Designing a minibinder against the aldolase KdgA

The target is the bacterial KHG/KDPG aldolase KdgA.

Target sequence: MKKEQVISRIREVGLVAVVRAENEDKALRITEACLEGGVAAIEITFTVPGAHKVIEKLASRFSEDQIILGAGTVLDPETARIAILSGAQYVVSPSLNLETVKLCNRYRVACMPGAMTIREVVECLEAGADIIKVFPGELFGPKIIKAIKGPIPQAELMPTGGVSVDNAAEWIKAGAVALGAGSSLTAGAKTGDYAKITETAKLFLEKIREARGQ

Starting binder: GNSPSSFMDEEEAEEYLEFFQWRIREAARKGNEEDYEMYKKFMKKMLEIMLDQGFFEDEEEMEAEEEELLSQ

Predicted structure:
């Protein structure tokens, strides 16, 4: 799938599932529950043991119509290269690393570095980043989106951290192009309740559609 | 916001603190005093959010964690 199509589909879905897990099996089960709920955009964090193997398995099991497969917590170009080789279609980082963005651009893979300030957003744009992760969202709340987009309306922002079903509409109405959700979406895994993950995914998407006037 | 409504679990909390520690160290390595002080303030605010969510028994435990993070 081409980089531009990956980005367009992430905007259409409106939610990226941030998948953290203590092992590969749980990461796969969480992912499957999210996909069942309609959240096709998946970010496997490199804090998952064997994350590259999980990415490989998901890339082989699901077609490009079913999954938009990404890697998260990508701290350096070496990890980005591994993620890309494993089948990741986008790379997400908690902060800007210029060499990582350069590598992603070299292979024409979407790159989504994190930013916490207007200056950092400008630096991401200058580096050629695609979507800019506003992370962690708990520090700022939805008002940060308007504060950034006022002076930098061309910035496409994806808040992550502190995003929940209850505040998703507020984030979208503030101007986010997509949201990243971790434990608020995936918490059911801790009690083996994967059906709860699927239910929450459906609720998230409903809130996003409503906020978009759809 | 100004109230704890986040669904931050322990794994996310650890990741957030490692992220701030990394940014603080990077600012120090570059000699960027302005960013160093800014990221310290952001880390302190995140620790306060974690306190409100019950990650620490009290402010004393939170402050001990802050000192530990800054010492490395």

All structures and binding effects described here are computed, and none has been measured.

1. F20Y with I49L is predicted to bind more weakly than the starting design, which remains the template, the design each variant is built on and compared with. On binder helix 1, Tyr20 keeps the phenylalanine's contacts with target Met116, Pro136 and Leu139, but adds a hydroxyl that may not suit those nonpolar neighbors. On helix 2, Leu49 rests against target Glu138, which the isoleucine only grazed, and binder Tyr16 loses its hydrogen bond to that glutamate. Either substitution could be responsible.

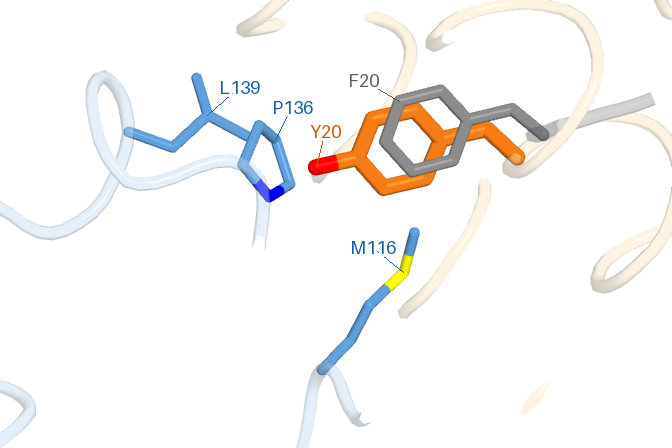
F20Y, with the old side chain in gray, the new one in orange, and target Met116, Pro136 and Leu139 in blue. Dashes in these pictures mark polar contacts in a single prediction; a bond that most other predictions lack is treated as absent in the text.

2. W22Y leaves predicted binding about the same, and the template stands. The tryptophan on helix 1 only brushes target Ser95, and the smaller tyrosine has no lasting contact, so there appears to be little to lose here.

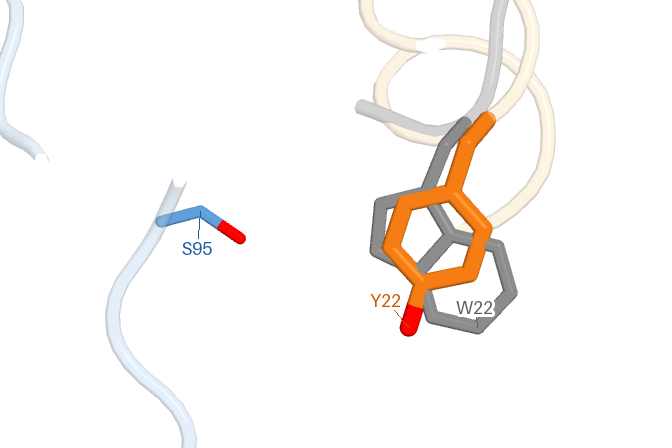
W22Y beside target Ser95.

3. Together, E12L and R23Y are expected to hurt, and neither is kept. Both remove charges from helix 1. Glu12 forms a salt bridge with target Arg20 and hydrogen bonds with target Ser183, whereas leucine hardly reaches the surface. Tyr23 lies against target Ser95 and Met116 but gives up the arginine's salt bridge to target Glu120. The lost polar pairings probably outweigh the added packing.

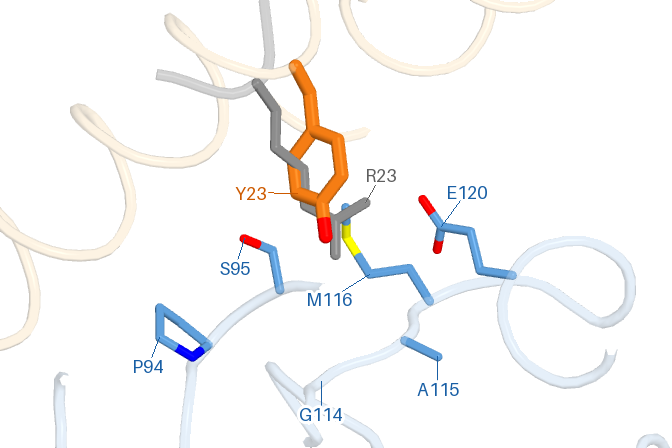
R23Y among target residues including Ser95, Met116 and Glu120.

4. With F19Y and M38F, predicted binding is weaker, so the template is unchanged. Tyr19 on helix 1 meets the same target residues as the phenylalanine: Pro94, Met116 and Phe135. Phe38 on helix 2 retains the methionine's contact with target Thr117 and adds Met116. The contacts do not explain the decline, though a hydroxyl in a nonpolar patch or a rigid ring replacing a flexible chain could each carry a cost.

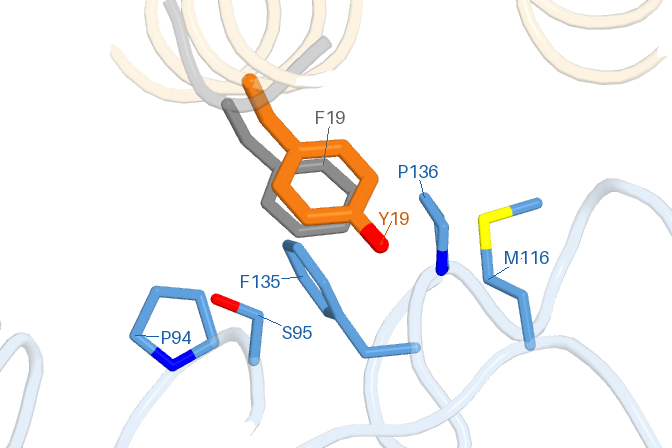
F19Y with target Pro94, Ser95, Met116, Phe135 and Pro136.

5. The variant carrying F7Y and F20L is predicted to bind more tightly and becomes the template. In the binder's N-terminal loop, Tyr7 loses the phenylalanine's contacts with target Ser164 and Ser183, while Leu20 keeps only target Met116. Elsewhere on helix 1, Phe19 gains target Pro136, and Tyr16 reaches target Gly161 and trades its hydrogen bond with Glu138 for one with the Gly162 backbone. Binder Glu12 loses its links to target Arg20 and the Ser183 backbone. The smaller leucine may let the helix settle differently, but the two substitutions cannot be separated.

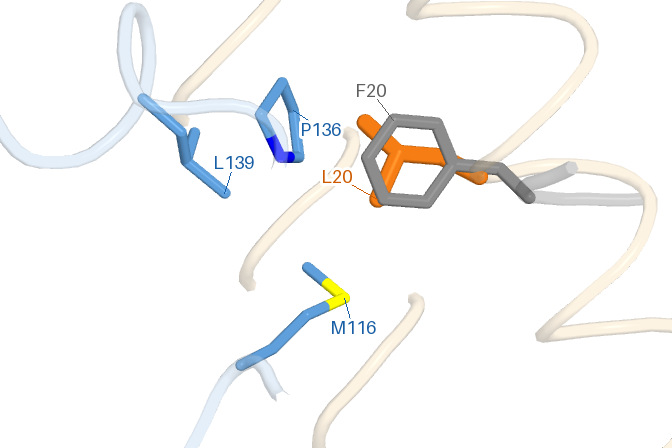
F20L with target Met116, Pro136 and Leu139.

6. W22T is expected to make little difference and is not carried forward. In this template Trp22 leans on target Ser95, a contact that threonine gives up. Binder Asp9 and Glu12 gain contacts while Glu11 and Tyr16 lose some. As with tyrosine, the result suggests that the large indole is dispensable.

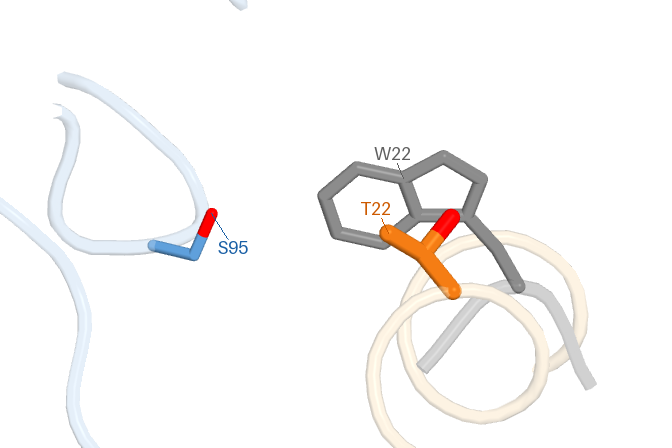
W22T beside target Ser95.

7. E12D makes the design more likely to bind, by the model, and joins the template. Aspartate keeps the glutamate's hydrogen bond to target Ser183 while shedding its packing against that residue. No new contact accounts for the gain. Perhaps the shorter side chain makes the same bond with less flexibility to surrender.

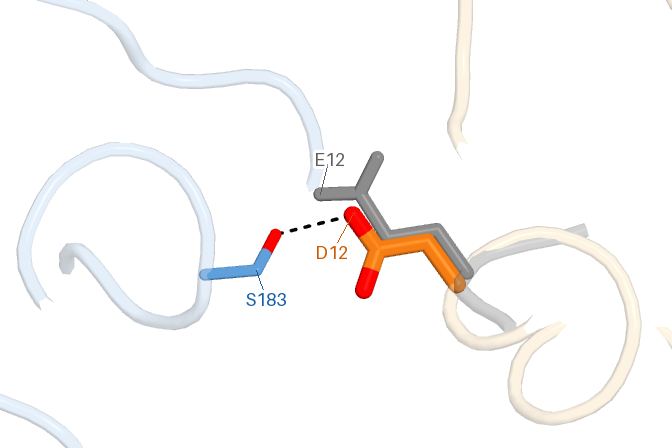
E12D beside target Ser183.

8. Predicted binding is much weaker with Y16H and F42N, and both are discarded. Phe42 on helix 2 spans target Met116, Thr117, Leu139 and Phe140; the small, polar asparagine reaches only Met116 and Leu139. His16 preserves the tyrosine's packing but hydrogen-bonds to target Glu138 in place of Gly162. Binder Phe19 and Trp22 also lose contacts. Poorer coverage of the hydrophobic patch is a plausible cause, although the histidine may contribute.

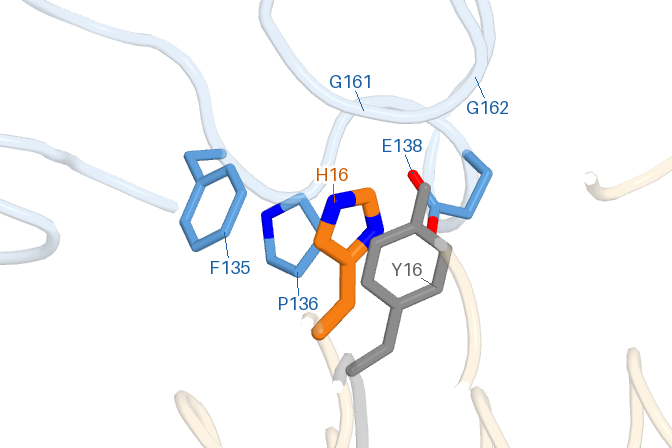
Y16H with target Phe135, Pro136, Glu138, Gly161 and Gly162.

9. F42L alone is expected to hurt, so the phenylalanine stays. Leucine holds on to target Met116 and Phe140 but misses Thr117 and Leu139. Hydrophobicity by itself seems insufficient here: the broad aromatic ring probably matters because it reaches across the whole patch.

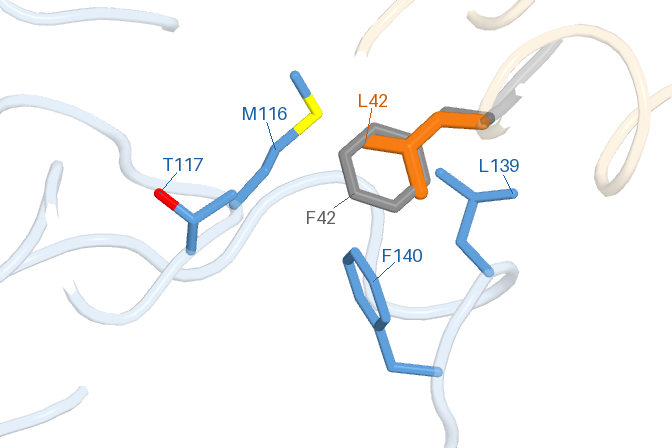
F42L with target Met116, Thr117, Leu139 and Phe140.

10. The M8F variant is predicted to bind more weakly and is set aside. In the binder's N-terminal loop, methionine and phenylalanine both lie against target Glu138, so the contacts offer no explanation. A flexible chain may simply fit beside the glutamate more easily than a ring does.

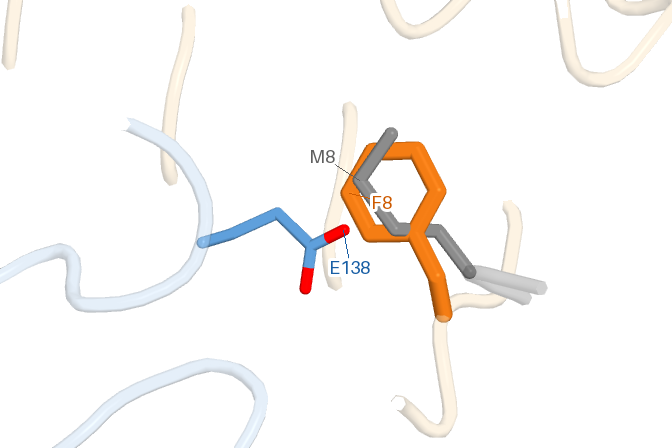
M8F beside target Glu138.

11. Combining R23T and Y39F leaves the design far less likely to bind, by the model, and the template holds. Arg23 on helix 1 and Tyr39 on helix 2 converge on target Glu120, through a salt bridge and a hydrogen bond respectively. Both links disappear: threonine only skims target Met116, and phenylalanine, lacking the hydroxyl, settles against that methionine. Binder Ile49 also loses target Leu139. Depriving the carboxylate of both partners probably explains much of the loss.

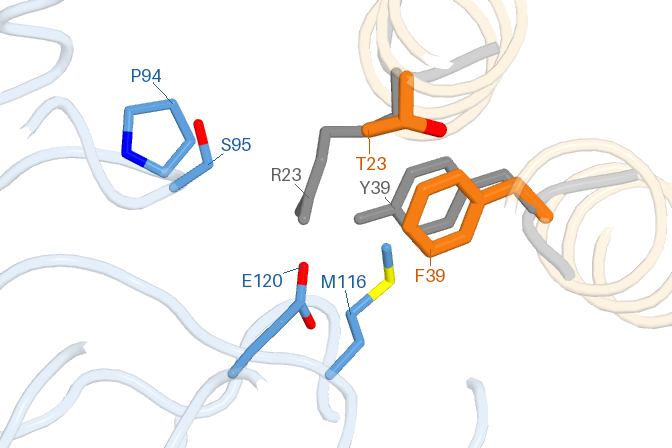
R23T and Y39F with target Pro94, Ser95, Met116 and Glu120.

12. With S5K and Y16N, predicted binding is essentially unchanged, and neither is adopted. Binder position 5 makes only glancing contact before and after. Asn16 keeps target Pro136 and hydrogen-bonds to Glu138, but loses the tyrosine's contacts with Phe135, Gly161 and Gly162. Meanwhile, binder Ser3, Pro4 and Ser6 pick up target Glu170, Asn167 and Gly162 respectively. These loop contacts may offset the missing ring.

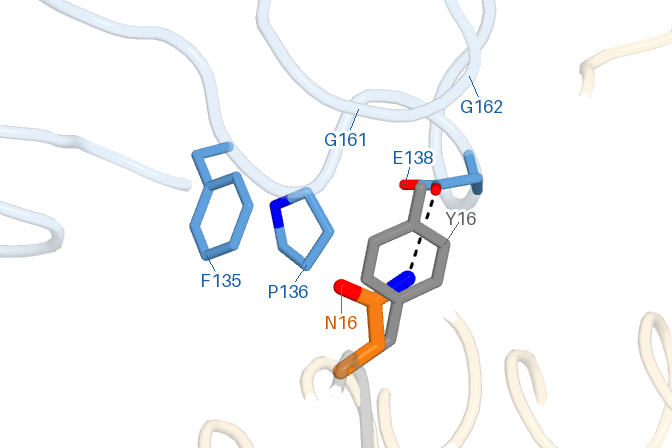
Y16N with target Phe135, Pro136, Glu138, Gly161 and Gly162.

13. Y16H paired with D35S is expected to hurt, leaving the template as it is. Histidine again hydrogen-bonds to target Glu138, this time losing both Gly161 and Gly162. On helix 2, the neutral Ser35 cannot reproduce the aspartate's salt bridge to target Arg119. Binder Glu34 takes up that arginine, but the replacement bridge may be a poorer one, or the cost may lie with the histidine.

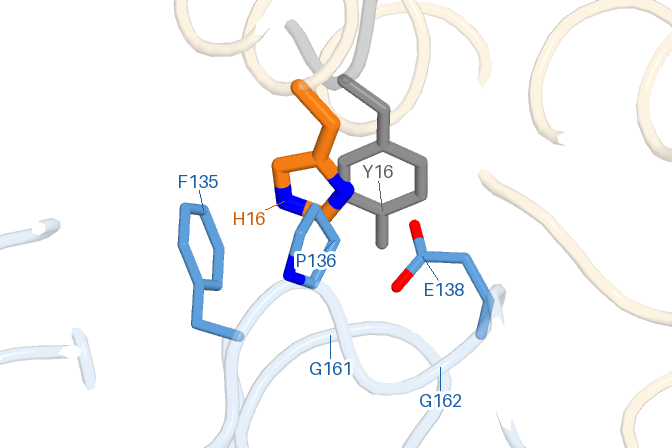
Y16H near target Phe135, Pro136, Glu138, Gly161 and Gly162.

14. I49V weakens predicted binding and is not retained. The isoleucine touches target Leu139, whereas valine, one carbon smaller, makes no persistent contact. Binder Lys45 also loses its hydrogen bond to the Leu139 backbone, suggesting that the isoleucine's reach helps seat this stretch of helix 2.

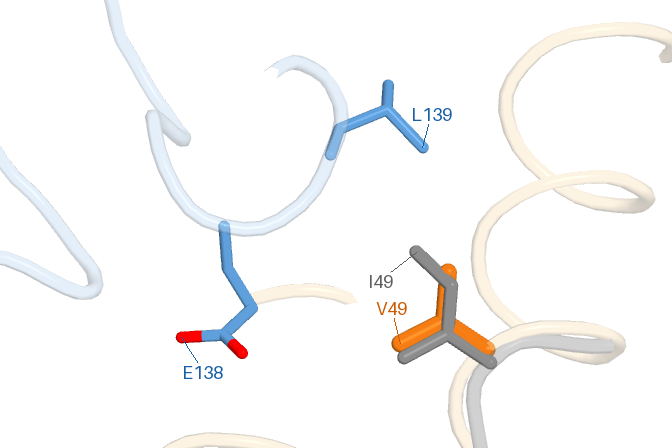
I49V with target Glu138 and Leu139.

15. The variant with M8Y and E15W is predicted to bind far more weakly and is dropped. On helix 1, Trp15 lies against target Arg20 and Phe135 but sacrifices the glutamate's salt bridge to that arginine. Tyr8 keeps little of the methionine's contact with target Glu138, and binder Tyr16 loses target Gly161 and Gly162. The missing charge pair is a likely factor, though M8F suggests that a ring at position 8 has its own cost.

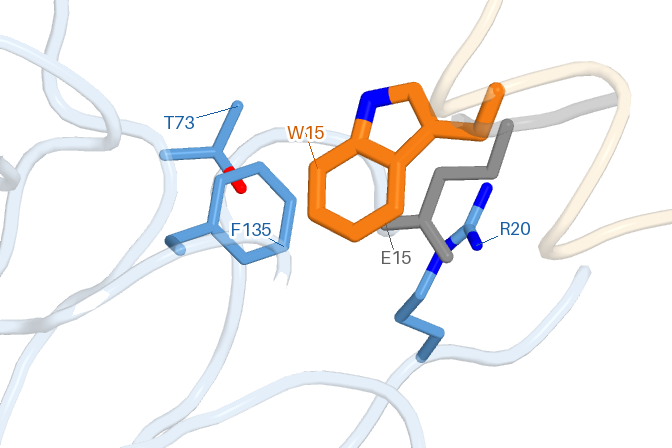
E15W with target Arg20, Thr73 and Phe135.

16. L20M and F42D together are expected to hurt severely, and the template keeps its residues. Binder Leu20 and Phe42 share target Met116, with the ring also covering Thr117, Leu139 and Phe140. The variant cannot be placed reliably on the target, so its contacts are unknown. A carboxylate facing this largely nonpolar patch is the likelier culprit, given the other position 42 variants, but Met20 is not tested alone.

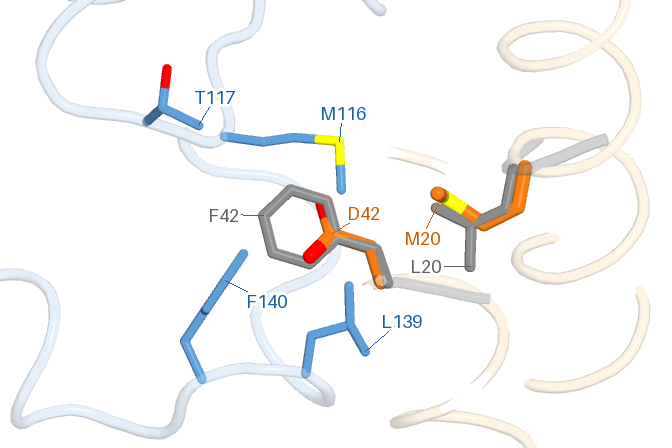
F42D and L20M laid onto the template's pose, with target Met116, Thr117, Leu139 and Phe140.

17. S3K has no appreciable effect on predicted binding and is left out. The serine has no regular partner, while lysine forms a salt bridge with target Asp166, and binder Gln53 gains a hydrogen bond to target Glu138. So near the N terminus, a charge pair may barely repay the cost of restraining a mobile chain.

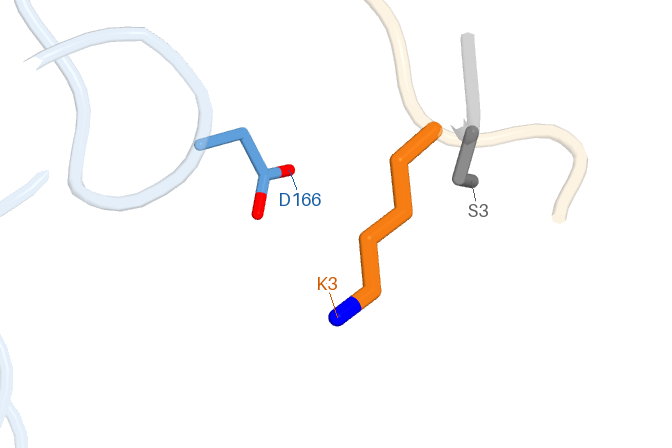
S3K beside target Asp166.

18. With Q53K and A64E, predicted binding is stronger, and both enter the template. On helix 2, Gln53 only grazes target Glu138, whereas the longer, positively charged lysine forms a salt bridge with it. Position 64 on helix 3 has no stable target contact either way. In the loop, binder Ser5 gains a hydrogen bond from its backbone to target Ser164, and Ser6 engages target Glu138 and Gly162. The new salt bridge is the most direct explanation, but an indirect effect of Glu64 cannot be excluded.

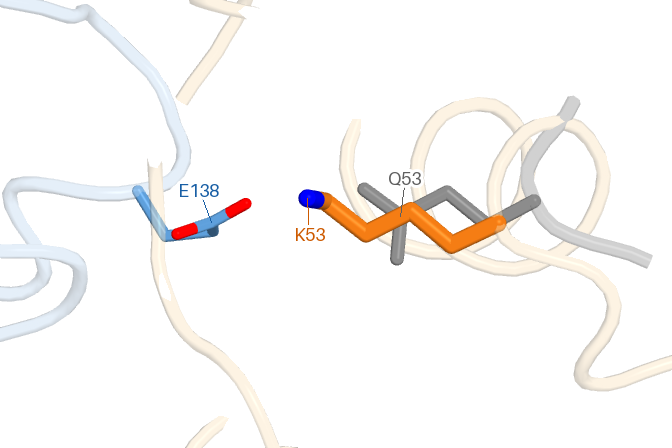
Q53K beside target Glu138.

This last variant is the best design overall, carrying F7Y, E12D, F20L, Q53K and A64E. It is predicted to bind much more tightly than the starting design, and its interface is modelled with confidence.

Final binder: GNSPSSYMDEEDAEEYLEFLQWRIREAARKGNEEDYEMYKKFMKKMLEIMLDKGFFEDEEEMEEEEEELLSQ

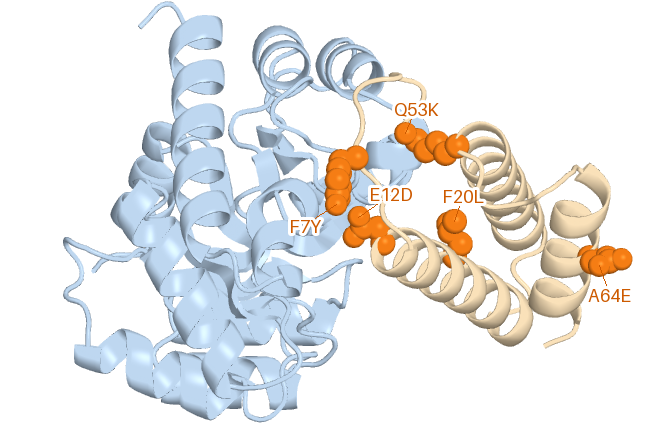
The whole final complex, with the target in pale blue, the binder in pale orange and the side chains that differ from the start as orange spheres.

Against KdgA, the predictions favor a hydrophobic center bordered by matched charges. Binder Phe42 covers target Met116, Thr117, Leu139 and Phe140, and Phe19 covers target Pro94, Met116, Phe135 and Pro136. Binder Leu20, Met38, Met46 and Ile49 fill in around them. Single substitutions support phenylalanine over leucine at 42, isoleucine over valine at 49 and methionine over phenylalanine at 8. Leu20 is favored only as a pair with Tyr7, which in the final complex lies against target Ser183 and Ser184.

Around that center, the favored binder has acids at 9, 15 and 35, facing target Lys190, Arg20 and Arg119, and a short aspartate at 12 for target Ser183. It offers Arg23 and the Tyr39 hydroxyl to target Glu120, and Lys53 to target Glu138. Apart from Asp12, these preferences rest on paired substitutions or on contacts alone.

The predictions argue against smaller or polar residues at binder position 42, rings at 8, and trading the polar partners for extra packing. Positions 3 and 22 tolerate the changes tried, and Tyr16, despite its broad contacts, can give way to asparagine alongside S5K. A new contact does not by itself mean stronger predicted binding.